# Substitutions in a helical minibinder against an HPt domain

The surface covered by the binder was a mostly helical face of an HPt domain-containing protein from unclassified Candidatus Dadabacteria. On this face, aromatic and aliphatic side chains lay beside a glycine-rich stretch of helix, with several acidic residues, an arginine and a histidine nearby. The binder was a 71-residue miniprotein that met the surface with two helices.

Target sequence: MPEKRYTKEVVYVDPDFMDLIPFFLESRHNDILNIRECIKRVDLKEAQRLGHGMKGAGGGYGFQEISRIGKGIEEAAKAGNTALIEEALGMLDEYLSVVEVVPGKSEMLD

Starting binder sequence: MEREREREERERKILRKMLRTIARLLYRVLEEVEDERDEEEAEELFDGIEDFAEEFLENFERFIEEERRRQ

The two are predicted to dock like this:
């Protein structure tokens, strides 16, 4: 049986961004649905665009793993490799199911 | 018991933090520009800042709409 790729992921985000996190995470769930539709209709330019946006938004909000997954989707779409896109979507779905978002500790002061 | 003044102050605090985050990211772009061999990476960092700002502002607008719908 396949094992989970993620067990427990804690992400510290700036307390001032906490009110926006639900909207950020909702967009990631929509990305999964939208990119799967892109694969179904073979619109890999749109899949590439969505992956690119995920990479940037993930980086800015402090979700390095989401940024990494977005980059992977962007590159796979550019290469026409839908199998890798599907794998990345599975990683994203699993990550979102286990991620715990916590207001950042004293990194701003340290 | 929320007042318009308190809501505006929270919104300003969120925007100020976004601006500081963008400034920090731009300083990293300047660090990459020091090395000409990292020109492509600097462009990617810059594009990433634009993507972050776009989504942040969209999410911020949705947050404001949700808050004001309570009146």
């Amino acid at each position: 049986m396949p094992e989970k790729r993620y067990t427990k992921e804690v992400v510290y985000v700036d307390p001032d961004f906490m009110d926006l996190i639900p909207f950020f995470l909702e967009s990631r769930h929509n990305d999964i649905l939208n990119i799967r539709e892109c694969i179904k209709r073979v619109d890999l330019k749109e899949a590439q665009r969505l992956g690119h946006g995920m990479k940037g938004a993930g980086g800015g909000y402090g979700f390095q793993e989401i940024s990494r997954i977005g980059k992977g989707i962007e590159e796979a779409a550019k290469a026409g490799n839908t199998a890798l896109i599907e794998e990345a979507l599975g990683m994203l779905d699993e990550y979102l199911s286990v991620v715990e978002v916590v207001p950042g500790k004293s990194e701003m002061l340290d | 018991m929320e007042r318009e003044r308190e809501r505006e102050e929270r919104e300003r605090k969120i925007l100020r933090k976004m601006l500081r985050t963008i400034a920090r990211l731009l300083y990293r772009v300047l660090e990459e520009v020091e090395d000409e061999r990292d020109e492509e990476e600097a462009e990617e960092l810059f594009d990433g800042i634009e993507d972050f700002a776009e989504e942040f502002l969209e999410n911020f607008e949705r947050f404001i709409e949700e808050e004001r719908r309570r009146q």

All structures and binding outcomes described here were predictions, with no laboratory measurements behind them.

In the starting design, K13 and K17 of binder helix 1 formed salt bridges with target D16 and D14, respectively. From helix 2, binder F52, F56 and F63 together covered target F17, D19, L20, F23, G60 and Y61, while binder E66 also lay against target F23. Binder D51 and N59 hydrogen-bonded to target H52 and Y61, and binder E55 and R62 paired with target R28 and E26. Each mutant was built on the best design so far, called the template, and compared with it.

## F63L

With F63L in helix 2, the binder was predicted to bind about as tightly as the template. Leucine touched the same target residues as phenylalanine had: D19, L20 and F23. Elsewhere, binder I14 reached target D16, and binder E67 came close to the like charge of target D19. A smaller hydrophobic side chain apparently could do the work of the ring, but it brought no advantage, and F63 was retained.

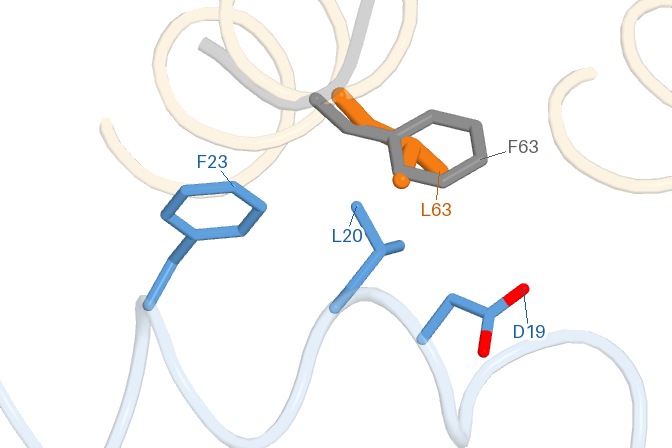
F63L beside target D19, L20 and F23, with the old side chain in gray, the new one in orange and target residues in blue. Only one of the repeated predictions is pictured each time, with dashes for its possible hydrogen bonds; some don't hold up in repeat predictions, and the text doesn't count them.

## R62F

The helix 2 mutant R62F was predicted to bind far more weakly. Arginine had rested against target F23 while forming a salt bridge with target E26, a double role suited to its long chain and charged tip. No reliable placement of the mutant emerged, so its contacts were unknown. Loss of the charge pair was a plausible cause, and the template was kept.

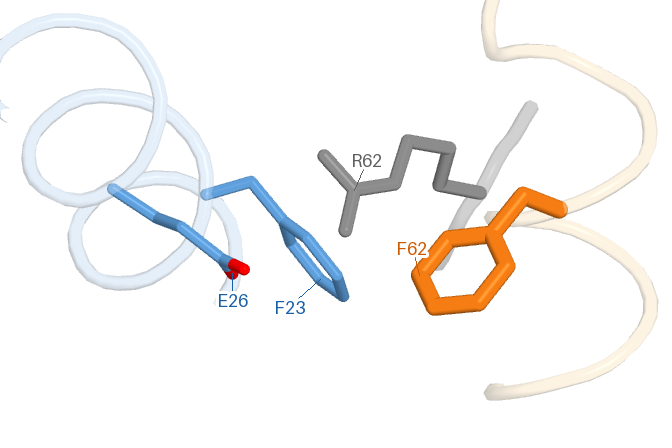
R62F with target F23 and E26.

## M18Y

M18Y, in helix 1, left predicted binding essentially unchanged. Methionine had only grazed target F17, and tyrosine did no more. The added ring and hydroxyl seemed to find no useful partner, and the substitution was not carried forward.

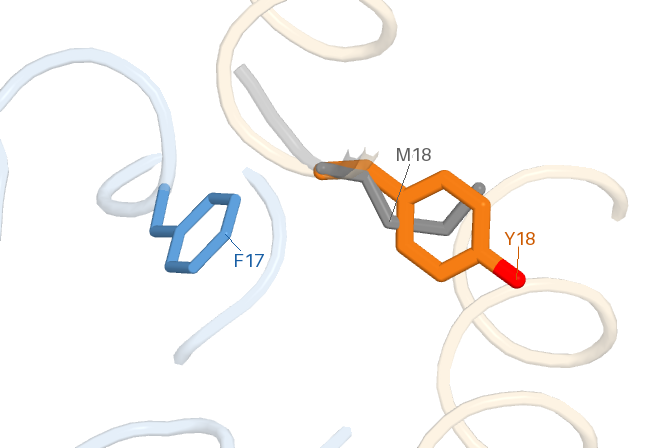
M18Y with target F17.

## N59W

Much weaker binding was predicted for N59W. In the template, this helix 2 asparagine contacted target F23 and hydrogen-bonded to target Y61. The mutant complex could not be modelled with confidence. Tryptophan may have been too bulky for a site between the binder's own F56 and F63, and it also removed the small polar group that had met the target tyrosine. The template stood.

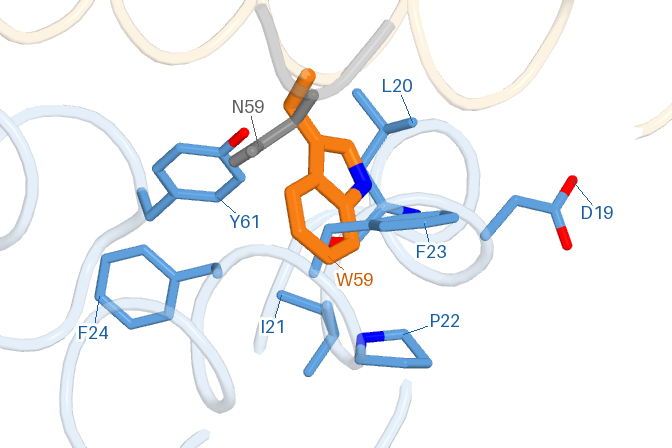
N59W, laid onto the earlier design's pose, among target residues including L20, F23, F24 and Y61.

## R62W

R62W was predicted to bind much more weakly than the template and was discarded. Its position on the target was too uncertain for contacts to be read. Like phenylalanine, tryptophan offered a ring to target F23 but no positive charge to target E26. The two mutants together suggested that an aromatic neighbour on the target was insufficient reason to give up this arginine.

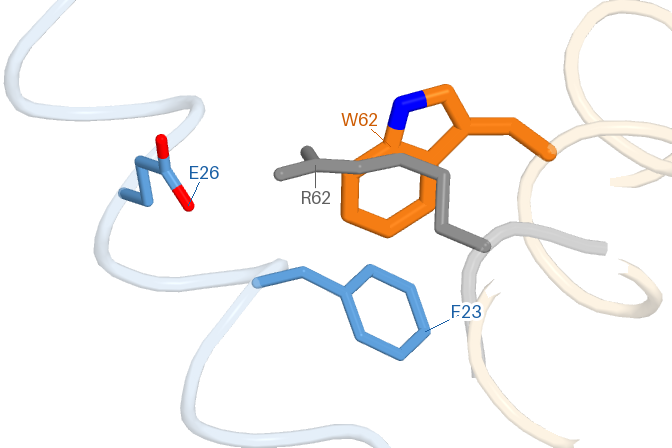
R62W with target F23 and E26.

## E55W

Introducing E55W into helix 2 sharply weakened predicted binding. Glutamate had formed a salt bridge with target R28, which tryptophan could not reproduce. Either the lost charge or the added bulk might have been responsible, but without a trustworthy structure the two could not be separated. The starting design remained the template.

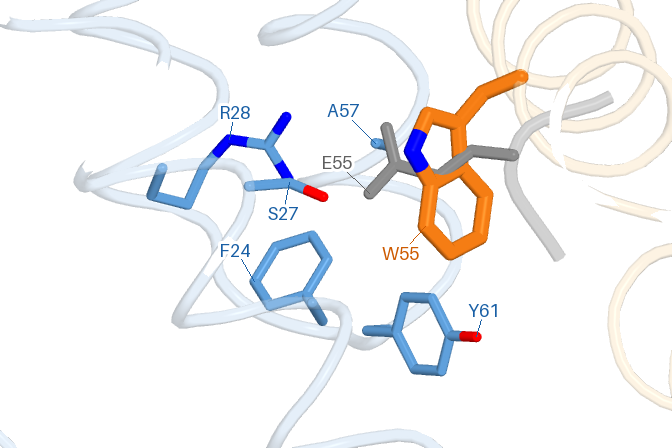
E55W near target F24, S27, R28, A57 and Y61.

## F52K

The F52K mutant was predicted to bind more weakly. Phenylalanine in helix 2 had lain against target G60 and Y61, whereas lysine ran along target G56, G59 and G60 and no longer reached the tyrosine. Binder F56 also left target L20 and met G60, while binder I14 and E55 gained contacts with target L20 and F24.

Glycines leave the backbone of a helix exposed, making a shallow surface that a flat ring can cover. A flexible, charged lysine probably suited that surface less well, and F52 was kept.

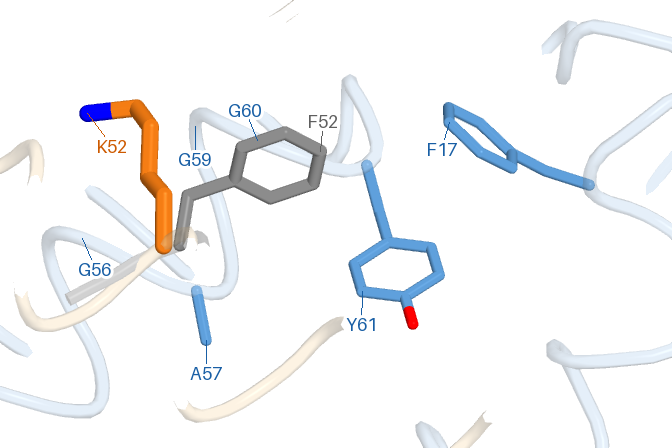
F52K with target residues including G56, G59, G60 and Y61.

## K13F

Predicted affinity fell with K13F in helix 1. Phenylalanine still touched target D16 but could not replace the lysine's salt bridge to it, and binder K17 lost its packing against target D14. A nonpolar ring was presumably a poor partner for this acidic part of the target. The substitution was dropped.

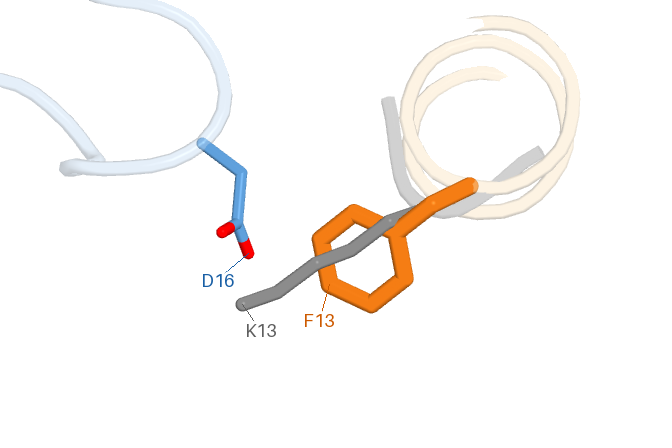
K13F with target D16.

## N59D

N59D was predicted to bind more tightly and became the new template. Aspartate preserved the contact with target F23 and the hydrogen bond to target Y61, and it also reached target F24. Around it, binder M18 settled against target F17 and binder E55 against target F24, although binder F56 lost contact with target Y61.

Aspartate is nearly the size of asparagine, and its carboxylate is a strong acceptor for a tyrosine hydroxyl. Taken with N59W, the result suggested that this site suited a compact hydrogen-bonding group.

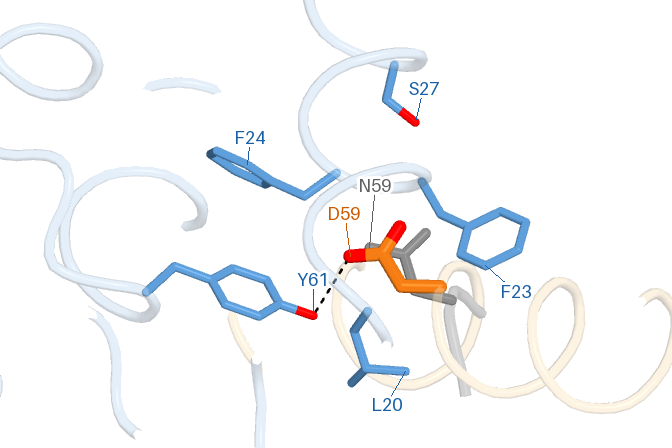
N59D with target L20, F23, F24, S27 and Y61.

## E55Q

On the template carrying D59, E55Q made no appreciable difference to predicted binding. Glutamate had contacted target F24, A57 and Y61 in addition to its salt bridge with target R28. Glutamine stayed against F24 and A57 and formed hydrogen bonds to target S27 and R28. These bonds appeared to compensate for the charge pair, and E55 stayed in the template.

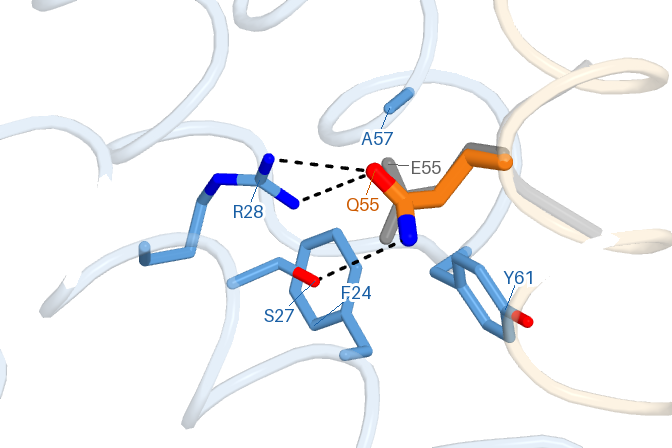
E55Q with target F24, S27, R28, A57 and Y61.

## E55W in the N59D background

When E55W was made on the new template, the mutant was predicted to bind about equally well. Tryptophan gave up the salt bridge and the contacts with target F24 and Y61, lying instead against target R28, G53, M54 and A57. Binder F56 regained target Y61, and binder M18 drew back from target F17.

The substitution was not adopted, but its contrast with the earlier E55W mutant showed that an effect could depend on background. Since the templates differed only by N59D, the aspartate may have secured the interface enough to accommodate a change one helical turn away.

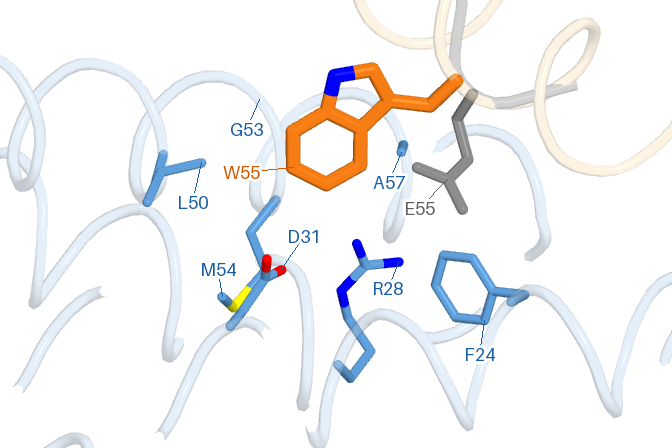
E55W with target residues including R28, G53, M54 and A57.

## I14L

Weaker binding was predicted for I14L in helix 1. Isoleucine had made only glancing contact with target D16, F17, D19 and L20, and leucine brushed just D16 and F17. The salt bridge from binder R10 to target D19 disappeared, as did the packing of binder K13 and K17 against target D16 and D14. Moving the side-chain branch may have altered how the helix presented these basic residues. Isoleucine was retained.

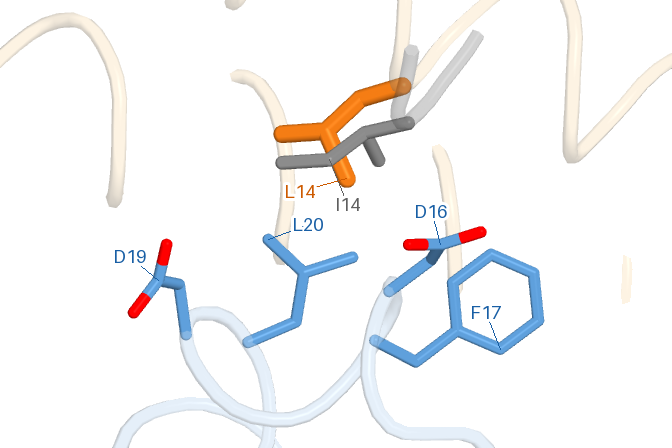
I14L with target D16, F17, D19 and L20.

## R24F

The R24F mutant roughly matched the template in predicted affinity. Arginine in helix 1 had scarcely reached the target loop residue M108, whereas phenylalanine rested against both M108 and L109. These residues lay near the end of the target chain, where added hydrophobic contact may have been worth little. The template did not change.

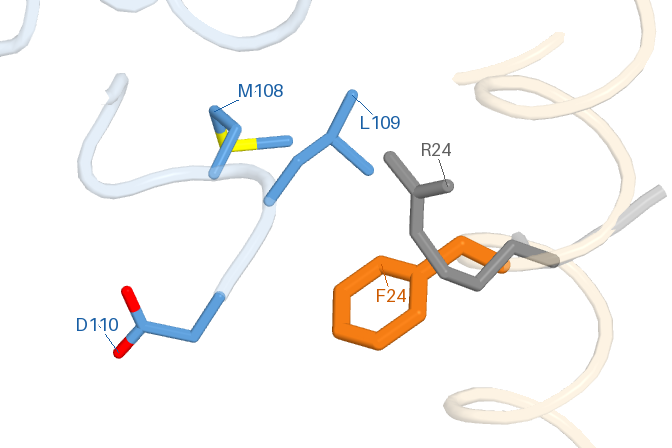
R24F with target M108, L109 and D110.

## F52Y

F52Y was predicted to bind far more weakly and was rejected. Tyrosine kept the contacts with target G60 and Y61 and added target A57. Binder K17 gained a salt bridge to target D16, but binder M18 and E55 lost their packing against target F17 and F24.

These shifts did not readily explain so large an effect. One possibility was that the hydroxyl was costly to bury against the glycine-rich helix without a hydrogen-bonding partner. A preference for a nonpolar side chain would also fit F52K.

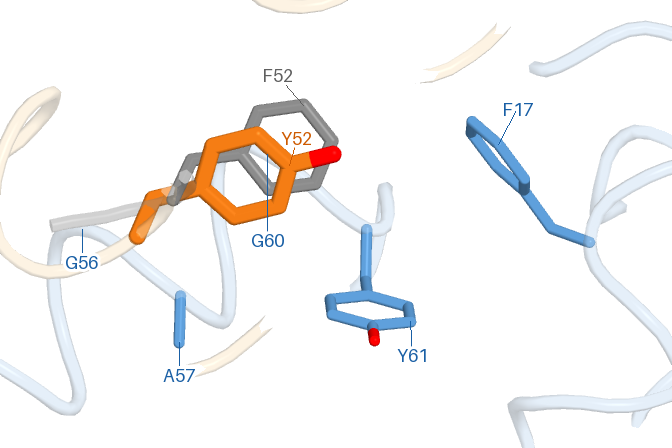
F52Y with target F17, G56, A57, G60 and Y61.

## K17Y

The helix 1 substitution K17Y lowered predicted affinity. Tyrosine touched target D14, D16 and F17 just as lysine had, but the salt bridge to D14 was gone, along with that between binder K13 and target D16. Binder I14 and D59 gained contact with target L20 and binder F52 with target F17, while binder E55 left target F24. The extra packing apparently failed to repay the lost charge pairs, and K17 was kept.

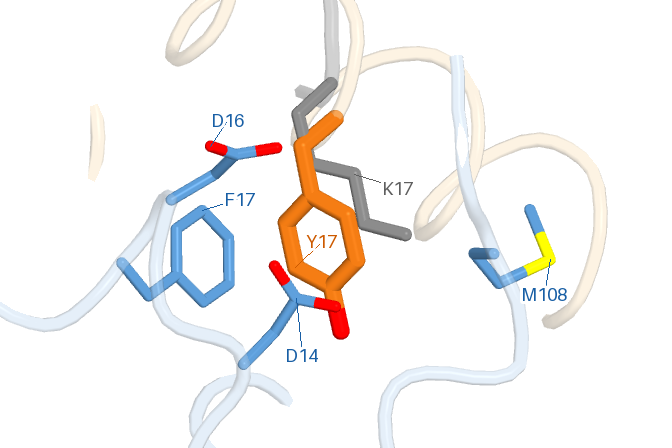
K17Y with target D14, D16, F17 and M108.

## I14F

With I14F, the binder was predicted to bind more weakly. The ring made fuller contact with target L20 than isoleucine had. Binder T21 and F56 also gained contacts with target F17 and Y61, and binder K17 formed a salt bridge to target D16. However, binder K13 lost both its packing and its salt bridge with D16, and K17 no longer lay against target D14.

Both replacements of I14 thus disturbed the same lysines, suggesting that isoleucine mattered through the positioning of its neighbours. The template was unchanged.

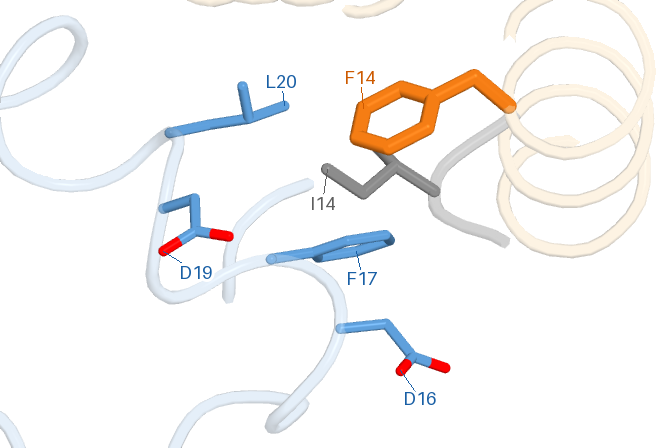
I14F with target D16, F17, D19 and L20.

## M18F

Tighter binding was predicted for M18F, which joined N59D in the template. Phenylalanine took over the methionine's contact with target F17. Binder F52 now met F17 as well, and binder D59 reached target L20. A rigid ring plausibly helped to gather side chains from both binder helices into an aromatic cluster around F17.

The similar M18Y had been neutral, but it was made before N59D. Either its hydroxyl or its background could therefore have accounted for the difference.

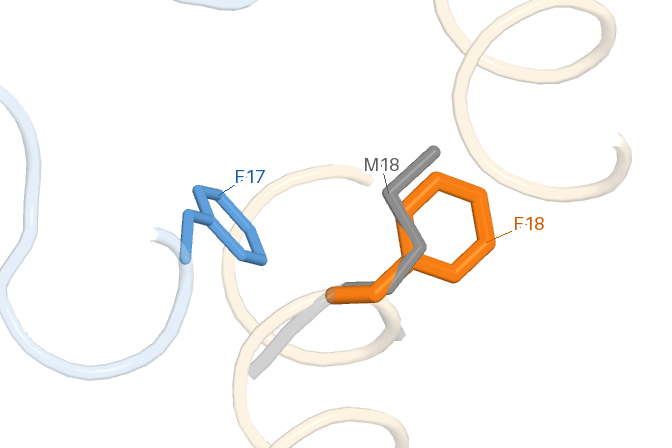
M18F with target F17.

## T21V

T21V in helix 1 was predicted to bind neither more tightly nor more weakly to any clear degree. Valine turned the threonine's marginal contact with target F17 into a fuller one, while binder D59 lost contact with target L20. Any benefit from exchanging a hydroxyl for a methyl group seemed small or was offset, and T21 was retained.

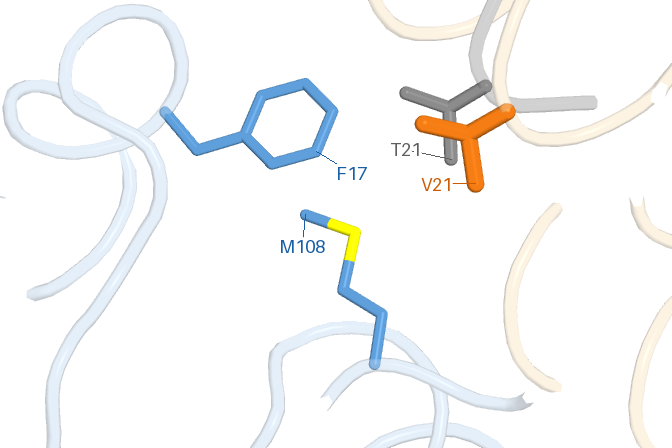
T21V with target F17 and M108.

## The final design: M18F+N59D

The best design carried M18F+N59D and was predicted to bind far more tightly than the starting binder.

Final binder sequence: MEREREREERERKILRKFLRTIARLLYRVLEEVEDERDEEEAEELFDGIEDFAEEFLEDFERFIEEERRRQ

Its interface was modelled with confidence. The salt bridges of binder K13, K17, E55 and R62 persisted, R62 also hydrogen-bonded to target S27, and binder D47 joined D51 in hydrogen bonding to target H52.

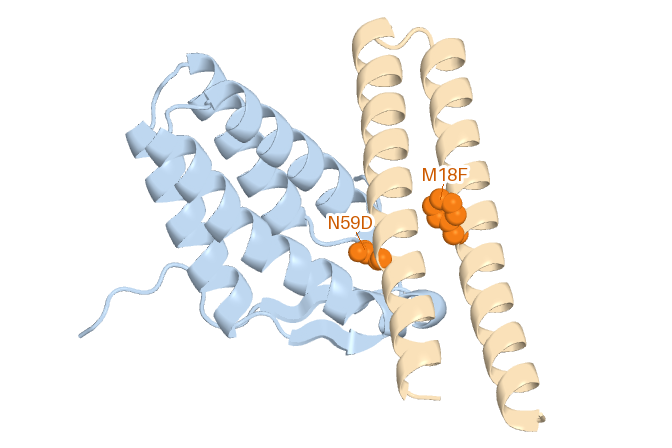
The whole final complex, with the target in pale blue, the binder in pale orange and the side chains changed by M18F+N59D as orange spheres.

## What the target wanted from a binder

The predictions favored a hydrophobic centre, with binder F18, F52 and F56 around target F17, F52 also covering target G60 and Y61, and phenylalanine or leucine at binder position 63 over target L20 and F23. Within this centre, position 59 favored a small hydrogen-bond acceptor for target Y61, with aspartate the best of those tried. Around it, the preferred binder residues were positive: K13 and K17 opposite target D16 and D14, and R62 opposite target E26. Isoleucine was favored at position 14, beside the lysines.

The changes to avoid, according to the predictions, were aromatic replacements of those three basic residues, tryptophan at 59, lysine or tyrosine at 52, and leucine or phenylalanine at 14. Position 55 accepted glutamine or tryptophan once D59 was present, and added hydrophobic contact from positions 21 and 24 brought no clear gain in predicted binding.